# Designing a minibinder for a Bilophila universal stress protein

Target, a universal stress protein from Bilophila: MELKKILCAVDLMDSLNPSADYARMLAEMAGASVVVMYVISSRSAYENLQVPVEDIAKGMRSIWAGSRANMDAFIETHFAGIEATGLIYEGRPAEKIVEIAREQGADLIVMGTHGRAGLDRLFFGSVANEVVRSAACPVLTIRPEKPADE

Starting binder: QILKITITASYKKKAQDFVELLKKLAKEFPELKEFVKSLVSAAAGIKEPSDDKALLTVTFYARPFNQ

Predicted structure:
């Protein structure tokens, strides 16, 4: 295979993104371009709230604007000098990651398996598992590992 | 400070193709050599009967980039 395009699925809300660092390393060495993607989960934004539709729309506009700003900064920080495109989607993360990997012709998916501080462990773990089962290309998953028995 | 890195592919052939690519890159980029060494060892150790959905999993530990 040739490594021409890497899809890097990120959580823009995390302060640490080691998956991006490994995606950059591989892209630089292989001469590949990177698609950085973030999926806004509409369910996580709404499921525990009973709010009017108008207030939801205002919240979503703010989330999209903040996400775009964070994506632009993320690319400048992690992918300066690399051919990289930042894409933002709304929907179910695993489905979007697999769909976009296919549409973009990605040769490799790079992603983390954990979200914020382990609180979303079940969600991100299940996203990674679903991506692995459904993806037509290899998936490189990265997670922080705490030293044992500290 | 320690990262657990796992490479998984739904198809054994796709995982093997990726490992072969990394071997080519490791000839030009010595810093990939330890990364590729771990992958080659894992790939060579998989001898089970497989279908197209067999998983190749490689795990190694690395420090985060501090940049």
């Amino acid at each position: 295979m040739e490594l021409k395009k890497i899809l890097c699925a990120v959580d823009l809300m995390d302060s640490l993104n080691p998956s991006a660092d490994y995606a950059r390393m591989l892209a630089e060495m292989a001469g590949a371009s990177v698609v950085v993607m973030y999926v806004i989960s509409s369910r996580s934004a709404y499921e525990n709230l009973q709010v009017p539709v108008e207030d939801i729309a205002k919240g979503m506009r703010s989330i999209w604007a903040g996400s775009r700003a964070n994506m632009d900064a993320f690319i400048e920080t992690h992918f300066a000098g690399i051919e990289a495109t930042g894409l933002i989607y709304e929907g179910r993360p695993a489905e979007k990651i697999v769909e976009i990997a296919r549409e973009q012709g990605a040769d490799l998916i790079v992603m983390g398996t954990h979200g914020r501080a382990g609180l979303d462990r079940l969600f991100f773990g299940s996203v990674a598992n679903e991506v692995v089962r459904s993806a037509a290309c290899p998936v490189l998953t990265i997670r922080p590992e705490k030293p044992a028995d500290e | 400070q320690i990262l657990k890195i796992t490479i998984t592919a739904s198809y054994k052939k796709k995982a093997q193709d990726f490992v072969e690519l990394l071997k080519k890159l490791a000839k030009e980029f010595p810093e990939l050599k330890e990364f590729v060494k771990s992958l080659v060892s894992a790939a060579a150790g998989i001898k089970e009967p497989s279908d197209d959905k067999a998983l190749l999993t490689v795990t190694f530990y690395a420090r985060p980039f501090n940049q």

All structures and effects on binding described here come from computational prediction, not measurement.

## K4->L and F65->L

The starting binder has no reliable modelled placement, so the contacts of K4, in its first strand, and F65, in a loop, are unknown. What happens if both become leucine?

Prediction: The pair is expected to enhance affinity and becomes the baseline. L4 forms a backbone hydrogen bond with target R143 and rests against R143 and E145, while L65 meets target D21, Y22 and M25. The binder now has a defined position, though neither substitution can be credited alone.

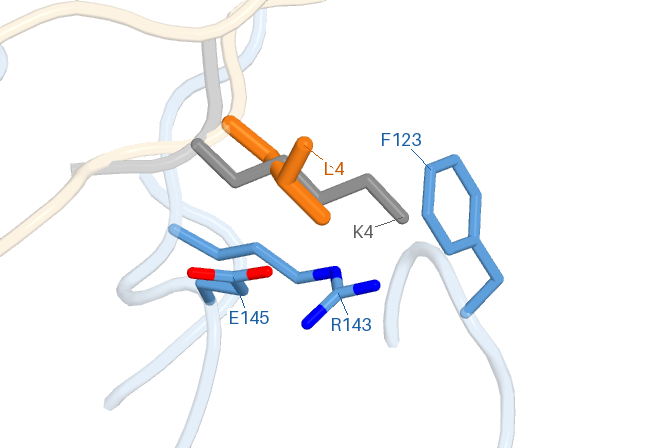
K4->L near target F123, R143 and E145, with the old side chain gray, the new one orange and target residues blue. Here and below, any dashes link polar atoms that lie close in one sampled model; the text counts only contacts that most of the models share.

## A9->Y and Y61->N

Binder A9, in the first strand, touches target P138, and Y61, in the second, lies against target E145. How does enlarging one and shrinking the other affect binding?

Prediction: The effect is negative, and the baseline stays. The candidate has no dependable placement. Crowding near target P138 or loss of the ring beside E145 could be responsible.

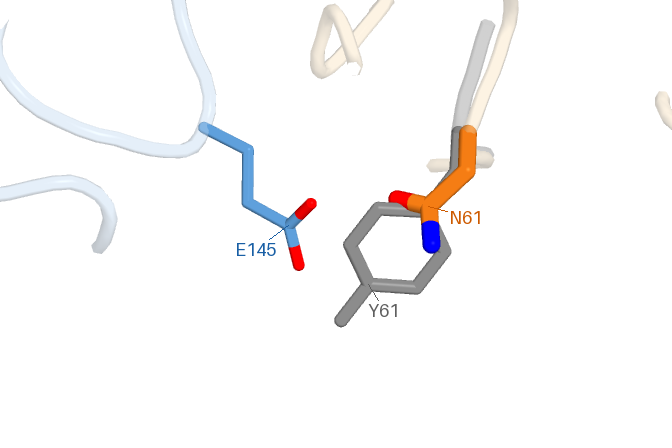
Y61->N beside target E145.

## F18->Y and F35->S

In the binder's helices, F18 contacts target M1 and L108, and F35 contacts target Y22. What follows from making both more polar?

Prediction: Computed affinity is about the same, so neither is adopted. Both positions lose steady contact. Other contacts shift, including a new hydrogen bond from binder D17 to the target M1 backbone, which may compensate.

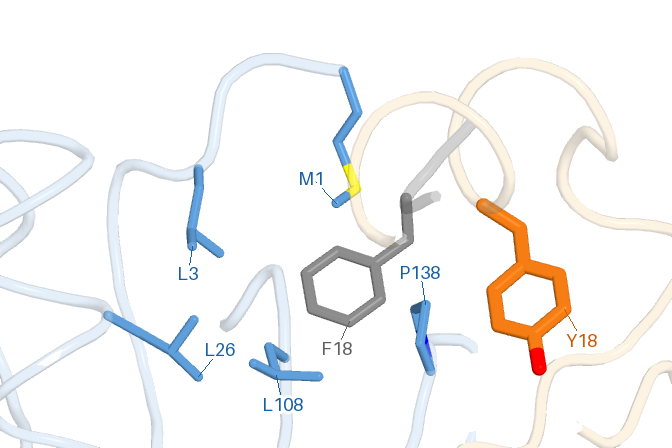
F18->Y with target M1, L3, L26, L108 and P138.

## S10->K

Binder loop residue S10 hydrogen-bonds to the backbone of target A135. How does a long, positively charged lysine compare?

Prediction: The substitution is computed to be favorable and joins the baseline. K10 only grazes target R133, S134 and A135, so the contacts do not explain the gain.

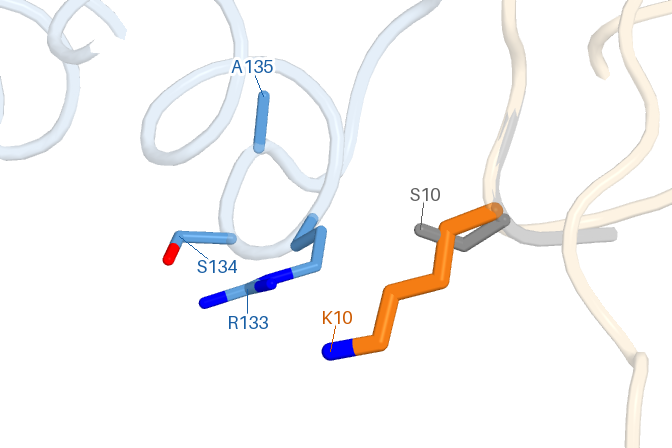
S10->K near target R133, S134 and A135.

## L4->F

Binder L4 lies against target R143 and shares a backbone hydrogen bond with it. What does an aromatic ring do here?

Prediction: It is expected to reduce affinity, and leucine stays. F4 keeps both interactions and reaches target E145, but binder Y61 loses its contact with E145. The ring may displace a useful neighbor.

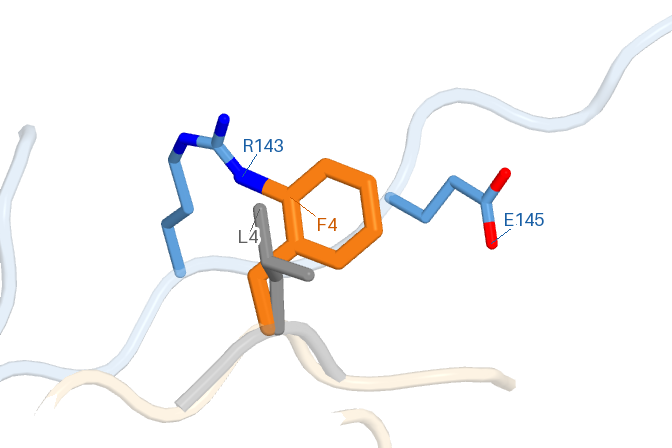
L4->F beside target R143 and E145.

## F60->H

F60, in the binder's second strand, has no consistent target contact. Does a more polar ring matter there?

Prediction: Predicted affinity is lower, so F60 is kept. H60 also makes no lasting contact, although binder L25 and F35 gain some. Phenylalanine may support the binder's own fold, which target contacts would not reveal.

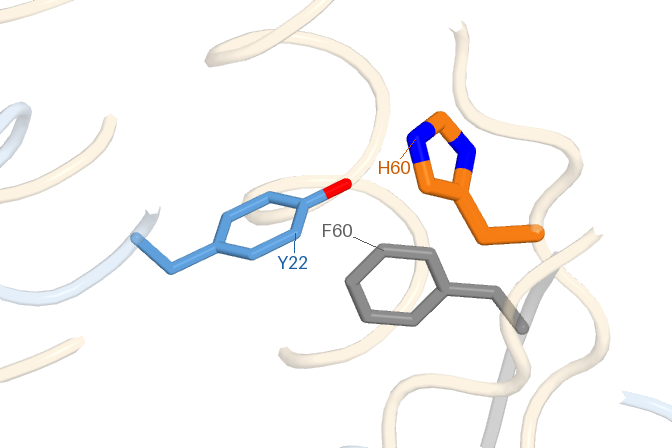
F60->H with target Y22.

## T8->S

T8, in the binder's first strand, touches target V132 and forms a backbone hydrogen bond with target V139. What does removing its methyl group do?

Prediction: The effect is positive, and S8 enters the baseline. Both interactions persist, and binder L25 gains contact with target M29. A smaller side chain may let the strand settle more comfortably.

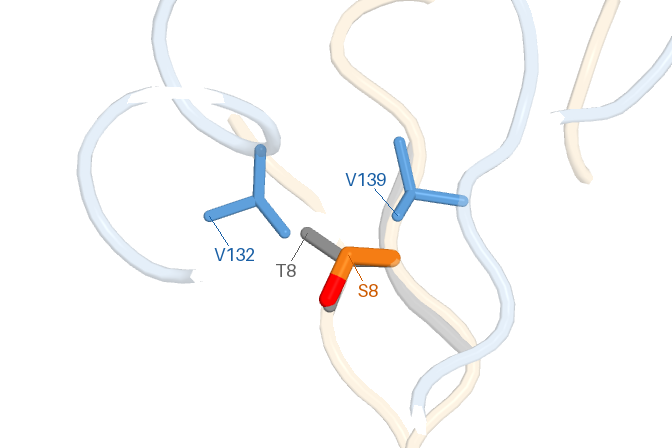
T8->S beside target V132 and V139.

## I2->L

Near the binder's N-terminus, I2 makes a backbone hydrogen bond with target E145. How does its isomer leucine fare?

Prediction: Computed affinity rises, and L2 is carried forward. The bond remains, and binder Q1 adds one to the backbone of target K146. Moving the side-chain branch away from the backbone may help this end align.

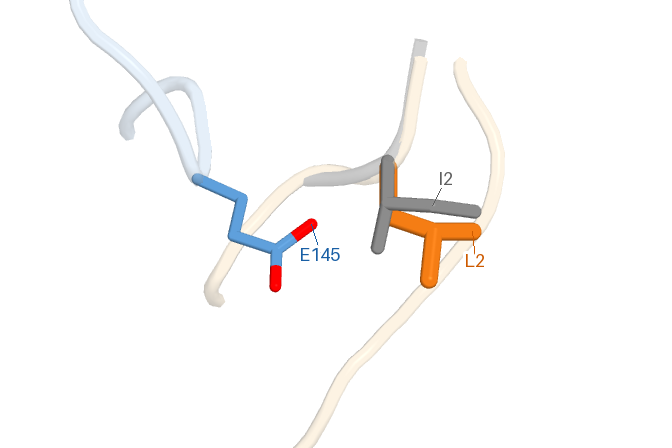
I2->L next to target E145.

## K10->R and L21->F

Binder K10 sits at the fringe of target R133, S134 and A135, while L21, in the first helix, contacts target L3. What do larger side chains bring?

Prediction: Expected affinity hardly moves, and the baseline stands. R10 hydrogen-bonds to the backbones of target R133 and S134. F21 adds contact with target A30, but binder L25 loses it. Extra contacts need not yield a net gain.

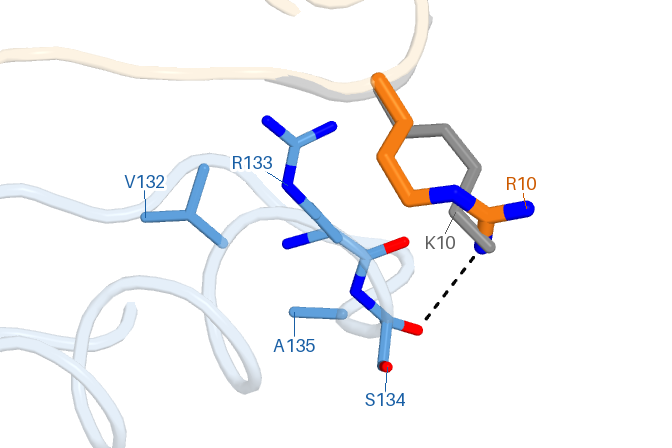
K10->R with target V132, R133, S134 and A135.

## F29->K

Binder loop residue F29 rests on target M29. What is the effect of lysine there?

Prediction: The substitution is computed to be unfavorable and is dropped. K29 still touches target M29, and binder I7 and K14 gain contacts. Methionine's nonpolar side chain probably suits a ring better than a charged partner.

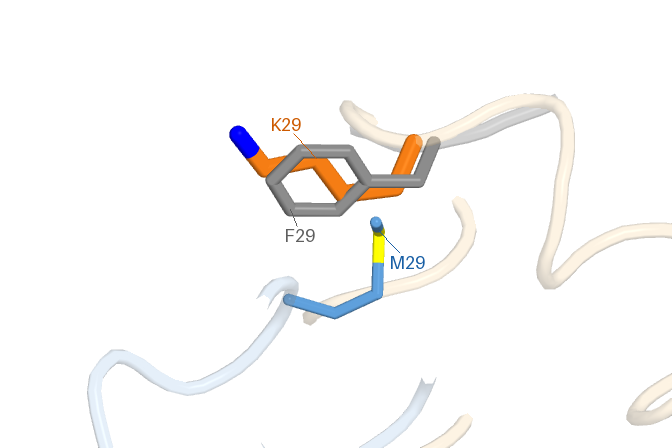
F29->K against target M29.

## R63->K

The backbone of binder loop residue R63 hydrogen-bonds to target Y22. Does the choice of positive side chain matter?

Prediction: The effect is neutral, so R63 remains. K63 makes the same bond, as is reasonable for an interaction that uses the binder's backbone.

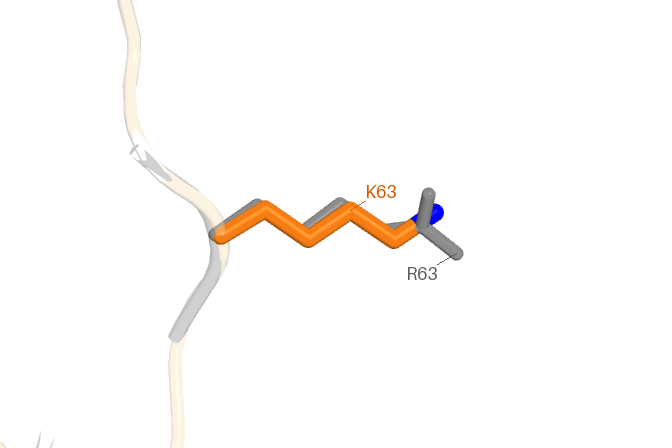
R63->K, with no target residue close enough to be drawn.

## I5->V and I7->L

In the binder's first strand, I5 contacts target Y22, L140 and I142, while I7 just brushes target V139 and L140. What comes of reshaping both?

Prediction: Together they are expected to enhance affinity, and both join the baseline. V5 gives up target Y22 but keeps L140 and I142. Binder L7 and F35 now lie against target L140, and K14 hydrogen-bonds to the target A136 backbone. The pair may fit better around L140, though their separate contributions are unknown.

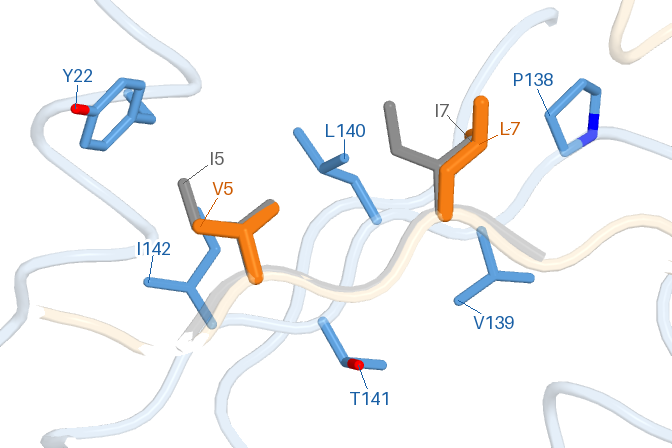
I5->V and I7->L with target Y22 and P138 through I142.

## L3->F and K14->W

Binder L3, in the first strand, sits against target P18, Y22 and I142. K14, in the first helix, touches target P138 and hydrogen-bonds to the A136 backbone. How do aromatic replacements fare?

Prediction: Predicted affinity is much lower, and both are discarded. F3 trades target Y22 for R143 and P144. W14 lies along target A136, C137 and P138 without the hydrogen bond, and binder K10 loses its bond to target S134. Either ring could be disturbing the fit.

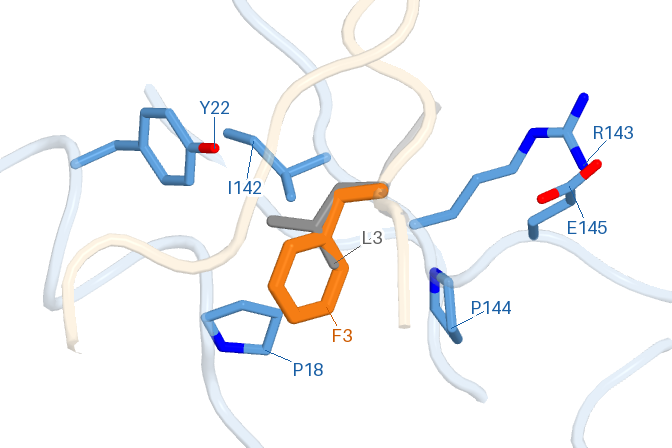
L3->F with target P18, Y22 and I142 through E145.

## L3->W and F18->R

Binder L3 contacts target P18, Y22 and I142, and F18 contacts target M1 and L108. What happens with tryptophan and arginine in their places?

Prediction: The effect is strongly negative, leaving the baseline as it is. No trustworthy binding arrangement emerges. Tryptophan may be too bulky, or arginine's charge may suit its nonpolar surroundings poorly.

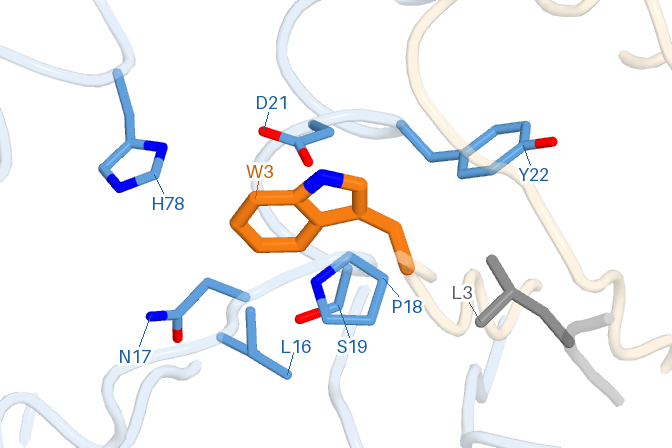
L3->W laid onto the baseline's pose, with target L16, N17, P18, S19, D21, Y22 and H78.

## G45->K and P49->G

Neither G45, in the binder's second helix, nor P49, in a loop, consistently touches the target. Does replacing them alter binding?

Prediction: Computed affinity is essentially unchanged, and neither is retained. K45 and G49 also make no steady contact, which probably explains the tolerance.

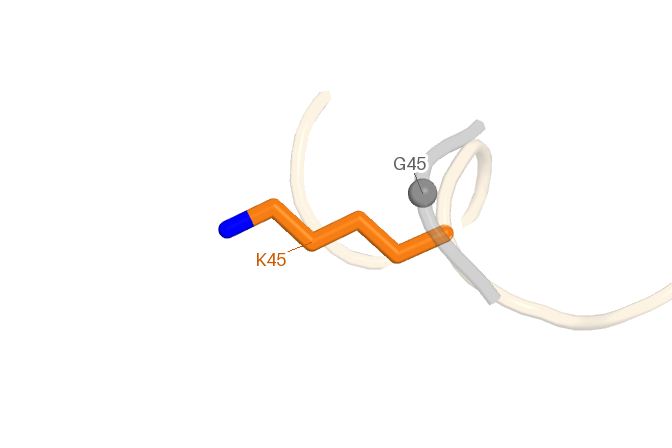
G45->K, with no target residue near enough to be drawn.

## A62->L

A62, in the binder's second strand, makes only slight contact with target Y22. What does a longer nonpolar side chain do?

Prediction: It is expected to reduce affinity sharply, so alanine stays. L62 presses against target Y22, but binder Y61 loses its hydrogen bond to target E145. The added bulk may push this strand out of position.

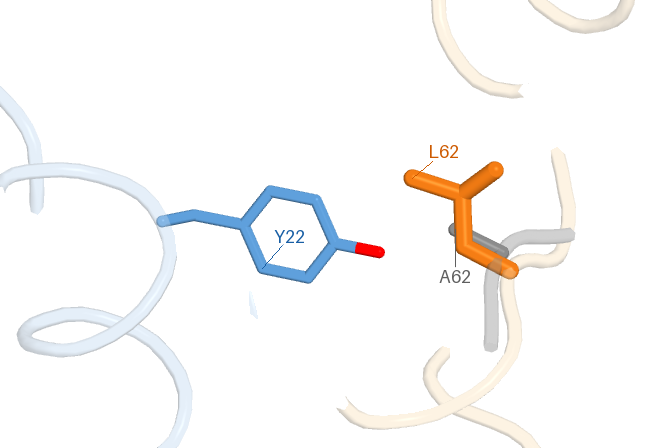
A62->L beside target Y22.

## S8->D and F29->L

Binder S8 touches target V132 and pairs with the V139 backbone, while F29 lies on target M29. How do aspartate and leucine compare?

Prediction: The pair is computed to be highly unfavorable and is not kept. The binder loses its defined position. Burying a charge beside target V132 is a plausible cause, but L29 may also contribute.

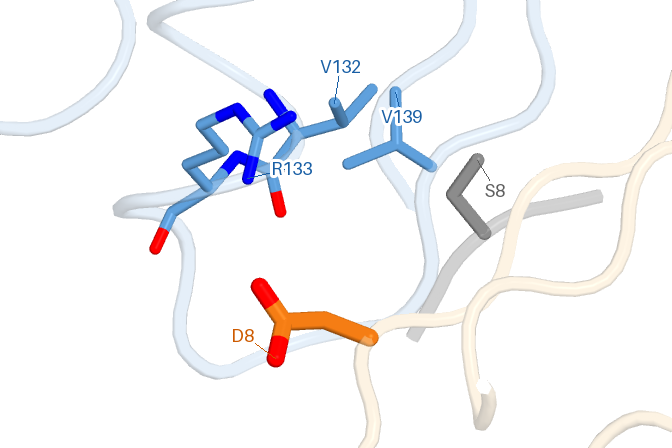
S8->D laid onto the baseline's pose, with target V132, R133 and V139.

## L3->M

Binder L3 nestles among target P18, Y22 and I142. What changes with an unbranched methionine?

Prediction: Predicted affinity is lower, and leucine is retained. Like phenylalanine, M3 reaches target P144 and loses Y22, and binder Y61 no longer hydrogen-bonds to target E145. Leucine's compact, branched shape seems to fit this site better than the alternatives tried.

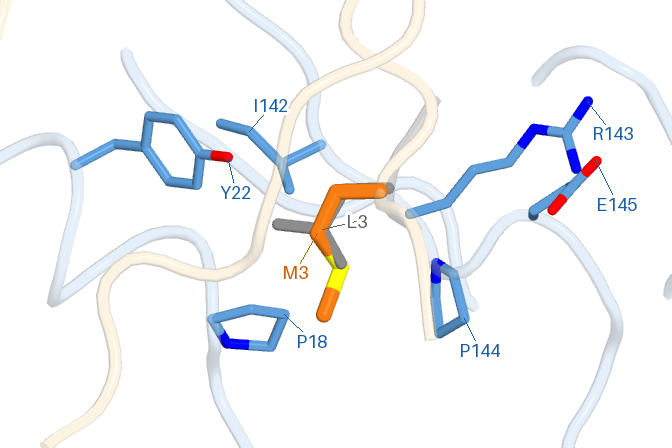
L3->M with target P18, Y22 and I142 through E145.

## What the target wants from a binder

The best design carries I2->L, K4->L, I5->V, I7->L, T8->S, S10->K and F65->L. Its modelled interface is reliable, and its predicted binding is far better than the starting binder's.

Final binder: QLLLVTLSAKYKKKAQDFVELLKKLAKEFPELKEFVKSLVSAAAGIKEPSDDKALLTVTFYARPLNQ

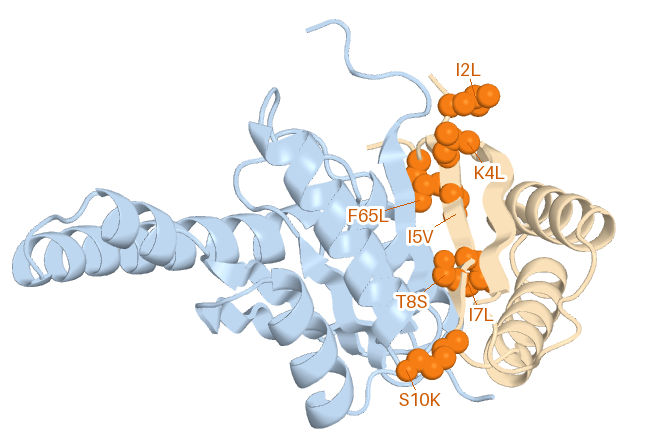
The final complex, with the target pale blue, the binder pale orange and side chains that differ from the start as orange spheres.

The predictions favor a binder strand running alongside the target's, with backbone hydrogen bonds from binder L2, L4, T6 and S8 to target E145, R143, T141 and V139, respectively. Its side chains do best at modest size: leucine at positions 2 to 4, V5 and L7 against target L140, and a small, uncharged residue at position 8 beside target V132.

Around that strand, the models favor nonpolar side chains, such as binder L25, F29, L32 and L65, against the target helix bearing Y22, M25 and M29. Binder K10 and K14 reach backbone groups of target S134 and A136, and Y61 hydrogen-bonds to target E145.

The predictions argue against extra bulk at binder positions 4 and 62, methionine at 3, lysine at 29 and histidine at 60. Aromatic rings at 3, 9 or 14 and charges at 8 or 18 are also suspect, although they appear only in paired substitutions. Overall, the computed results favor a fit that preserves neighboring interactions over simply adding contacts.